# Reading a minibinder interface on phosphoadenosine phosphosulfate reductase

The starting design is a 77-residue minibinder that sits across helices and strands of its target, phosphoadenosine phosphosulfate reductase from Rhodospirillales. Nothing here comes from measurement; all structures and effects are predicted.

Target sequence: MFLNTGKLFAETLRYQQDLTRRLGMADIRVVHPSPRALAASDPDGTLWDSNPDLCCWHRKVEPLDGALDGFAAWITGRKRFQGGLRATLPRVEQDVDGRIKVNPLADWTESDLLRYMESHDLPQHPLKARGFRSVGCAPCSRASVPGEASRDGRWSGRSKTECGIHLSRAPVHAS

Starting design: RRRRIREFYRAVRSLFRGGRDDDDDDDVDEFVARLSRARGGGRLAREARFLVAMQPTDNFGIPLTEDDVEDLIRALQ

Predicted complex (target, then binder):
């Protein structure tokens, strides 16, 4: 399933469509934030600046949690070389609701990624040629600076390092 | 229980083996052949390639039903 937050780069949307066509995939499920929730919480689309954690909750965490309801497992593309909280990423983990999360790329290097993509004739994300090592929502992503970790261009200048979709904790005390 | 989770992980991992696998190439080909006979197996192989290509975005993942999990484990055996 593909999560379209409503804030992605146009290049990402085109890349997803091109991949779908190239791989002969008929029905990639696209998940969107609730229009009603966005109208109430982010009517002008500026929450990414004023409260990025709440922005990610409405645009990523809540829609994904709802979309995963009823599934037994979830396979992600996270890798340890991305740094931060991902540096100690387990190969397999279990959420509080019993769902198994699998990270088959956890120990992959950038060389392993390139080798796999070449062997399967897969195109690179178009923003990679422009220096983006991690591509999230457009307002919260920038091209990498030499010497940076791959995700240091995300939420640049803030303490935030993860959007929240991979955290096992539900907001228990949010009231 | 733990043994089944380990078999599941190995089956998932086999979807993502690339062209620089210098051992067990026949095992990977045999796994892919068994998975192709399983319900939805071709879809999972294509979704694995999609996931690797989309990894810079962190906006794609592969949800699996209980049937998908069982089919993957069976293809490994």
């Amino acid at each position: 399933m593909f999560l379209n937050t409503g804030k992605l780069f146009a290049e990402t949307l085109r890349y997803q469509q091109d991949l779908t066509r190239r791989l002969g995939m008929a029905d990639i499920r696209v998940v969107h934030p609730s229009p009603r929730a966005l109208a109430a919480s982010d009517p002008d689309g500026t929450l990414w600046d004023s409260n990025p954690d709440l922005c990610c909750w409405h645009r990523k965490v809540e829609p994904l949690d709802g979309a995963l309801d009823g599934f037994a497992a979830w396979i992600t593309g996270r890798k340890r070389f991305q740094g931060g909280l991902r540096a100690t990423l387990p190969r397999v983990e279990q959420d509080v609701d019993g769902r198994i999360k699998v990270n088959p790329l956890a120990d992959w290097t950038e060389s392993d990624l390139l080798r796999y993509m070449e062997s399967h004739d897969l195109p690179q994300h178009p923003l990679k040629a422009r220096g983006f090592r991690s591509v999230g929502c457009a307002p919260c992503s920038r091209a990498s600076v030499p010497g940076e970790a791959s995700r240091d261009g995300r939420w640049s200048g803030r303490s935030k390092t993860e959007c929240g979709i991979h955290l096992s904790r539900a907001p228990v005390h949010a009231s | 229980r733990r043994r089944r989770i380990r078999e599941f992980y190995r089956a998932v991992r086999s979807l993502f083996r690339g062209g620089r696998d210098d051992d067990d190439d026949d095992d990977v080909d045999e796994f892919v052949a068994r998975l192709s006979r399983a319900r939805g197996g071709g879809r999972l192989a294509r979704e694995a390639r999609f996931l690797v290509a989309m990894q810079p975005t962190d906006n794609f993942g592969i949800p699996l039903t209980e049937d998908d999990v069982e089919d993957l484990i069976r293809a490994l055996q």

Binder helix 1 lays F8, Y9, V12 and F16 on a largely nonpolar target surface that includes I75, V102 and P104. Helix 3 sets F50, A53 and M54 around target L19. The binder's strand, residues 60 to 64, makes backbone hydrogen bonds with target M1, A72, A73 and I75.

Each step alters the running best, initially the starting design. Substitutions always refer to the binder.

## Helix 3 and its surroundings

Step 1. How would you characterise the impact of E47V/Q55R on the bound state?

Prediction: The bound state is destabilised. Both positions lie in helix 3. Valine at 47 touches target M25, as glutamate does. Arginine at 55 replaces glutamine's hydrogen bond to target K79 with one to target Q124, and brings a positive charge close to target K128. Repulsion in this lysine-lined spot is a plausible cost, though neither substitution is tested alone.

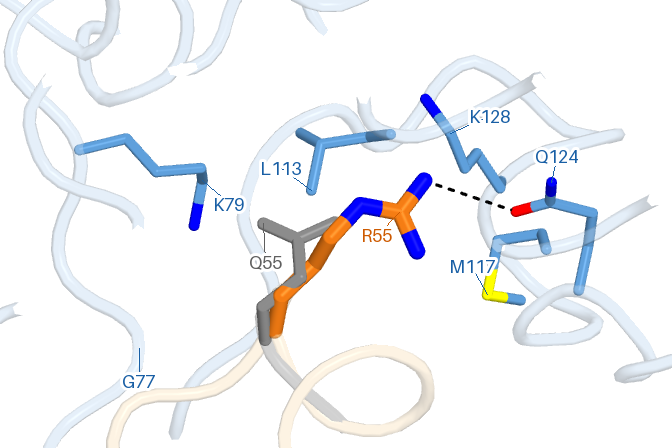
Q55R near target K79, Q124 and K128, with the old side chain gray, the new one orange and target residues blue. In every panel, a dashed line is a polar contact in that particular model; the text counts only contacts that most of the models share.

Step 2. Does binding survive F50M/I62T intact?

Prediction: Yes, it is essentially intact. In helix 3, methionine at 50 keeps phenylalanine's contacts with target Q16, L19, L23 and M25, losing T20. In the strand, threonine at 62 preserves both the backbone hydrogen bond and the packing with target I75. Like isoleucine, it branches near the backbone and suits strands. With no gain, the pair is not kept.

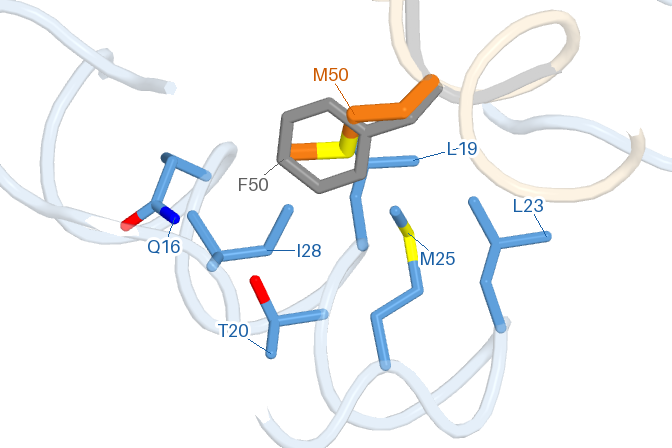
F50M beside target Q16, L19, L23 and M25.

Step 3. Would A48K be likely to compromise the binder's hold?

Prediction: Yes, the hold probably loosens. Alanine at this helix 3 position only grazes target Y116, whereas lysine lies against it. Meanwhile, binder Y9 gains a hydrogen bond to target R91 but leaves target V102, and binder F16 leaves target W108. The long, charged side chain may unsettle the neighbouring nonpolar packing.

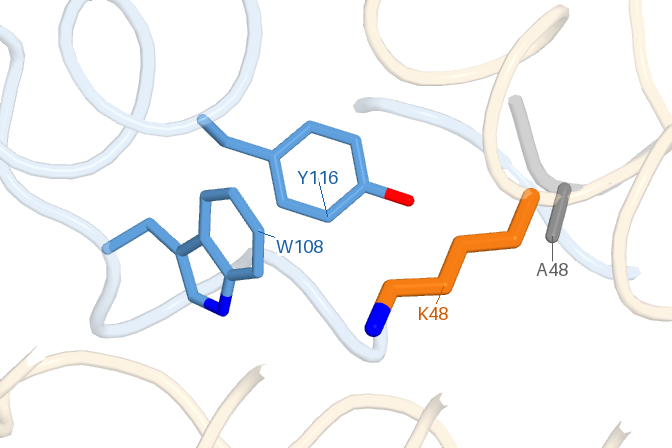
A48K beside target W108 and Y116.

Step 4. Does the R20Y/R46D variant retain less affinity than the running best?

Prediction: No, it retains about the same. Arginine 20, in the loop after helix 1, skims target R115, and tyrosine finds no lasting partner. Position 46 in helix 3 touches target M25 with either charge. Neither arginine appears essential in this pose, and the running best stands.

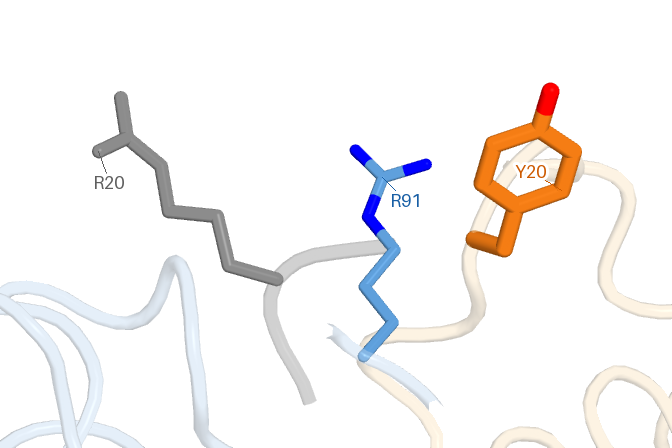
R20Y with target R91, the old binder overlaid on the new pose.

Step 5. True or false: the F50M variant and the running best bind about equally?

Prediction: True. On its own, methionine covers target L19, T20 and M25, giving up Q16 and L23, while binder R49 gains a hydrogen bond to target H120. A flexible nonpolar chain seems an adequate substitute for the ring here, but brings no advantage, so F50 stays.

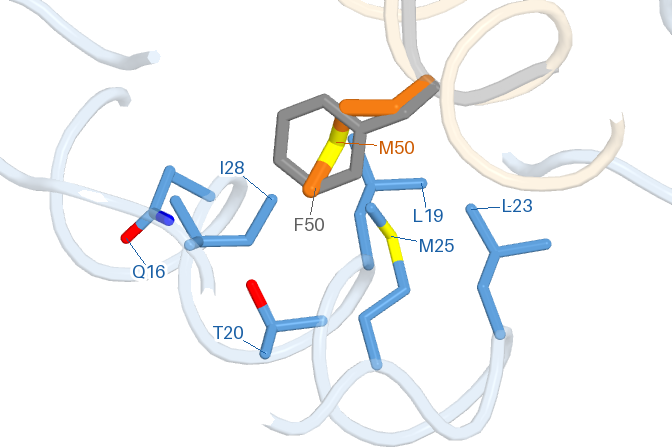
F50M with target L19, T20, M25 and their neighbours.

Step 6. What does A53V do to the bound state?

Prediction: It destabilises it. Valine keeps alanine's backbone hydrogen bond to target Y15 and its packing against target L19 and L122. The only contact lost is between binder R49 and target L122. Contacts explain little here; valine may crowd the site, and it suits a helix less well than alanine.

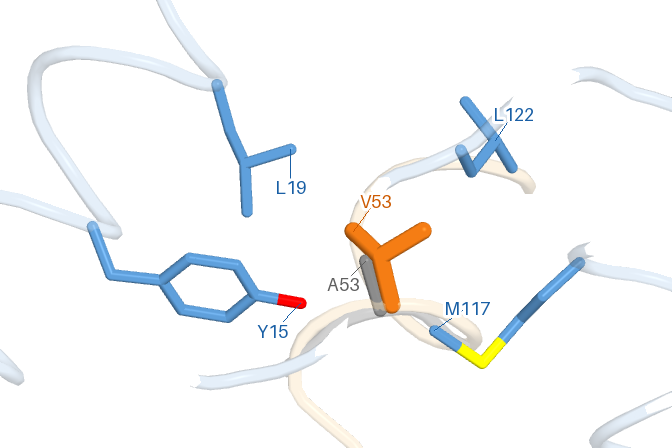
A53V among target Y15, L19, M117 and L122.

Step 7. Does binding come through L15S/Q55E intact?

Prediction: No, it weakens. Leucine 15 in helix 1 brushes target Y116, while serine makes no stable contact. Glutamate at 55 trades glutamine's hydrogen bond for salt bridges with target K79 and K128, yet binder F16 loses target I75. Opposite charges do not guarantee a gain: shedding water from glutamate may be costly, or losing leucine may loosen helix 1. The pair cannot distinguish these explanations.

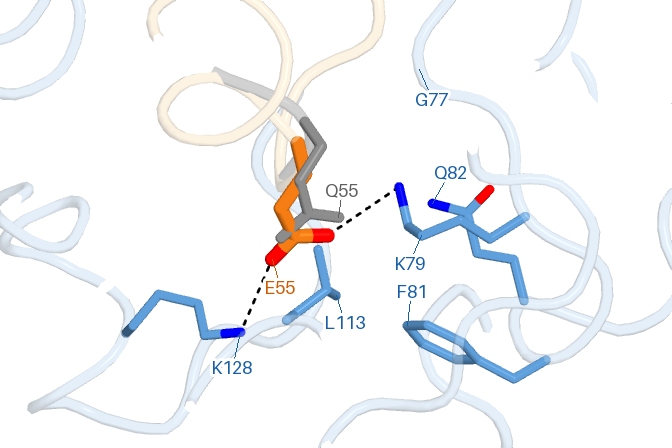
Q55E near target K79, L113 and K128.

## Helix 1 and the loop after it

Step 8. Is F16Y/G18K likely to loosen the binder's grip?

Prediction: Yes, probably. Phenylalanine 16 nestles among target I75, P104, L105 and W108; tyrosine keeps only P104. In the loop, glycine 18 lightly touches target Y116 and S119, whereas lysine reaches target W108 and forms a salt bridge with D112. Tyrosine's hydroxyl may fit the nonpolar patch poorly, although lysine could also be displacing the ring.

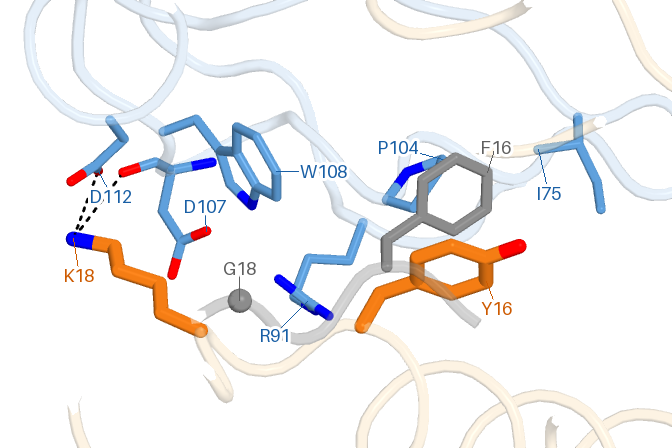
F16Y/G18K near target I75, P104, W108 and D112, the old binder overlaid on the new pose.

Step 9. Does the V12M variant have less affinity than the running best?

Prediction: Yes, it has less. Valine in helix 1 contacts target I75, V102 and P104. Methionine keeps only I75, which binder F16 now loses. Both side chains are nonpolar, so shape is the likely issue, with compact valine fitting where a longer chain does not.

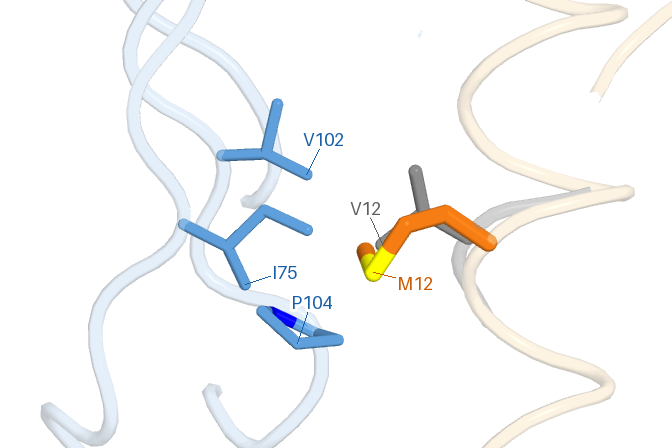
V12M against target I75, V102 and P104.

Step 10. True or false: G18A leaves binding about where it is?

Prediction: False; the variant binds better. Glycine's glancing contacts give way to a hydrogen bond from the loop backbone to target H120. Binder A53 also gains target M117, although binder F16 loses target W108 and binder R49 loses target L122. Alanine restricts backbone motion and may settle the loop in a useful position. G18A is carried forward as the running best.

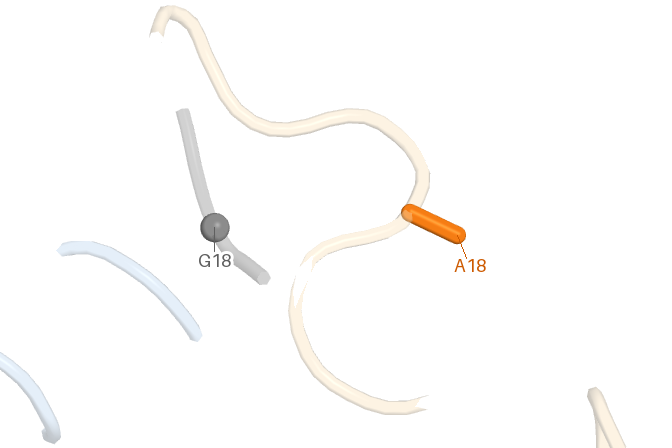
G18A with the old binder overlaid on the new pose and no target residue close enough to be drawn.

Step 11. How does I5R/F60Y affect the bound state?

Prediction: It is destabilised. Isoleucine 5 in helix 1 rests on target I100. Arginine keeps that contact, adds target A72 and G98, and hydrogen-bonds to the G98 backbone. Further along the helix, however, binder V12 loses target I75 and P104. Tyrosine at strand position 60 retains phenylalanine's partners, target M1, F2 and I28. This suggests a shift of helix 1, without isolating its cause.

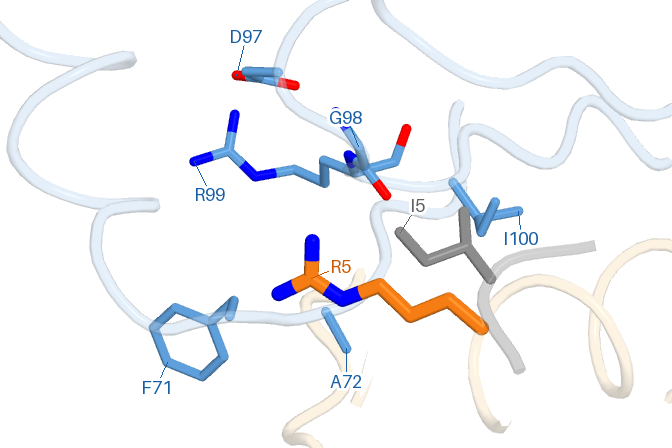
I5R near target A72, G98 and I100, the old binder overlaid on the new pose.

## Helix 2 and the strand region

Step 12. Does binding hold up under D25I/F60Y?

Prediction: Yes, it is about unchanged. Position 25 in helix 2 has no persistent target contact with either side chain, and tyrosine 60 again matches phenylalanine's packing. The hydroxyl appears tolerated, which makes I5R the likelier cause of the loss in step 11. Neither substitution is kept from this step.

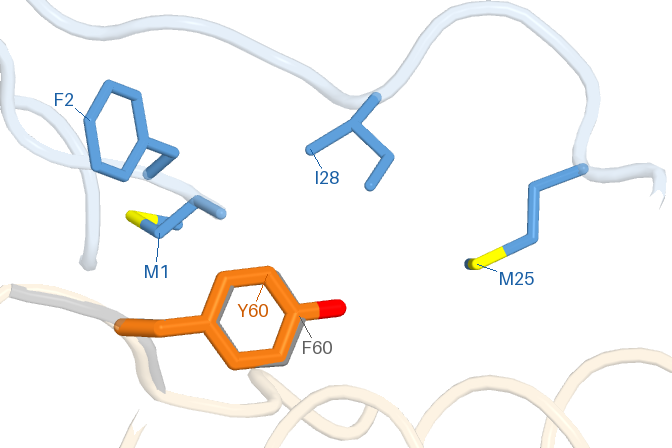
F60Y beside target M1, F2, M25 and I28.

Step 13. Would V28A be expected to weaken the hold?

Prediction: No, it probably stays the same. Neither valine nor alanine at this helix 2 position engages the target. Elsewhere, binder R49 regains target L122 while binder A53 loses target M117. Trimming a side chain away from the interface appears to matter little, and the running best is unchanged.

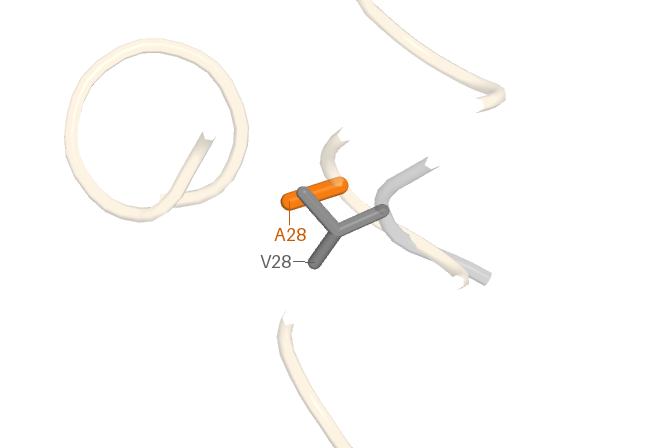
V28A, with no target residue close enough to be drawn.

Step 14. Does the P56D/N59E variant fall short of the running best in affinity?

Prediction: No, they are about level. Aspartate 56 in helix 3 keeps proline's backbone hydrogen bond with target V135 and adds a salt bridge to target K128. Glutamate 59, in the loop before the strand, pairs with target K60 and keeps the backbone bond with target L3, but loses asparagine's side-chain bond to L3. That loss and the cost of shedding water may offset the new charge pairs. The running best stands.

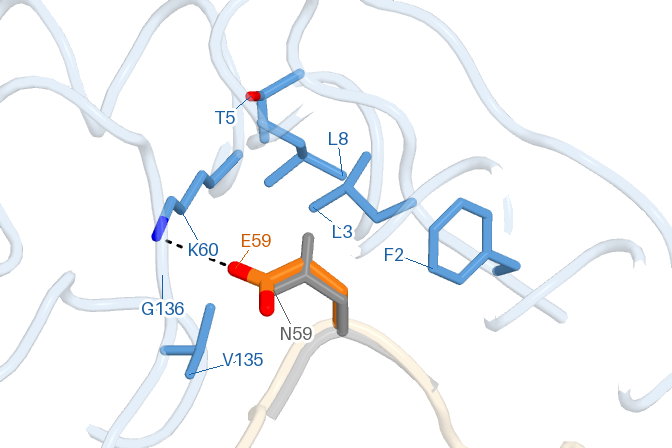
N59E near target F2, L3, L8 and K60.

Step 15. True or false: the I62F variant and the running best bind about equally?

Prediction: False; the variant binds worse. Phenylalanine preserves isoleucine's backbone bond and packing with target I75, and only the contact of binder A53 with target M117 disappears. The contacts offer no clear explanation. Since threonine is tolerated in step 2, the ring may simply be too bulky.

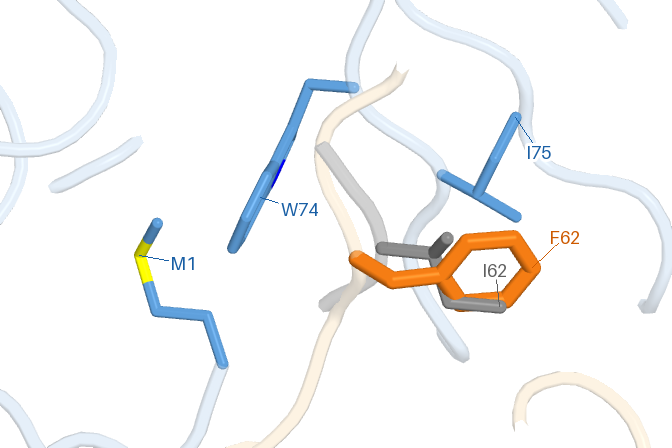
I62F beside target M1, W74 and I75.

Step 16. How would you describe the effect of F60Y/G61V on the bound state?

Prediction: The bound state is stabilised. Tyrosine 60 keeps the same partners. Valine 61 retains glycine's backbone bond with target M1 and adds packing against target M1 and W74, while binder N59 loses target L8. Valine favors strands and supplies a side chain where there was none. Given step 12, it is the likelier source of the gain, though it is never tested alone. Both substitutions are kept.

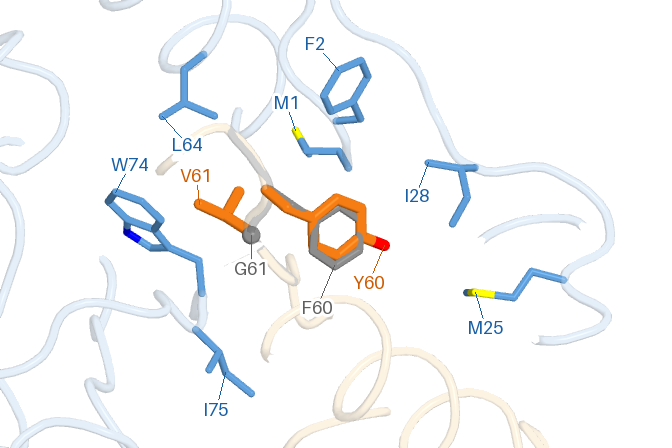
F60Y/G61V near target M1, F2, I28 and W74.

## What the target wants

The best design overall is G18A/F60Y/G61V, with a confidently modelled interface and better predicted binding than the start.

Final design: RRRRIREFYRAVRSLFRAGRDDDDDDDVDEFVARLSRARGGGRLAREARFLVAMQPTDNYVIPLTEDDVEDLIRALQ

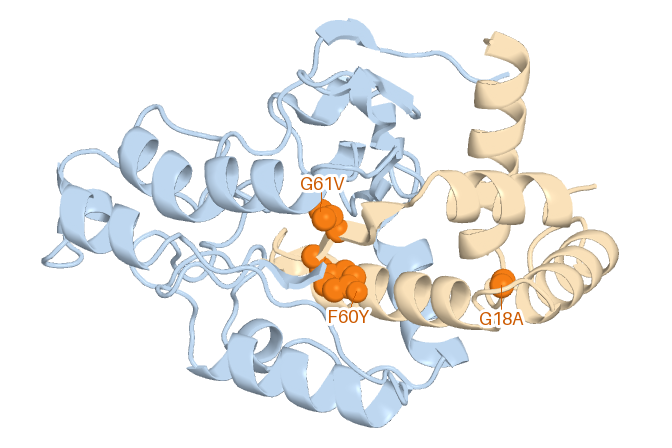
The final complex, with the target pale blue, the binder pale orange and side chains that differ from the start as orange spheres.

The predictions favor close-fitting nonpolar side chains on binder helix 1, especially V12 and F16 around target I75 and P104, with alanine at 18 in the following loop. On helix 3, they favor alanine at 48 and 53 and accept phenylalanine or methionine at 50. Glutamine remains the safer choice at 55, since both charged replacements belong to pairs predicted to bind worse.

Along the binder's strand, they favor intact backbone pairing, an aromatic ring at 60, probably valine at 61, and a compact, branched residue at 62. They argue against the larger side chains tried at binder positions 12, 48, 53 and 62, and against adding a salt bridge or hydrogen bond at the expense of existing nonpolar packing.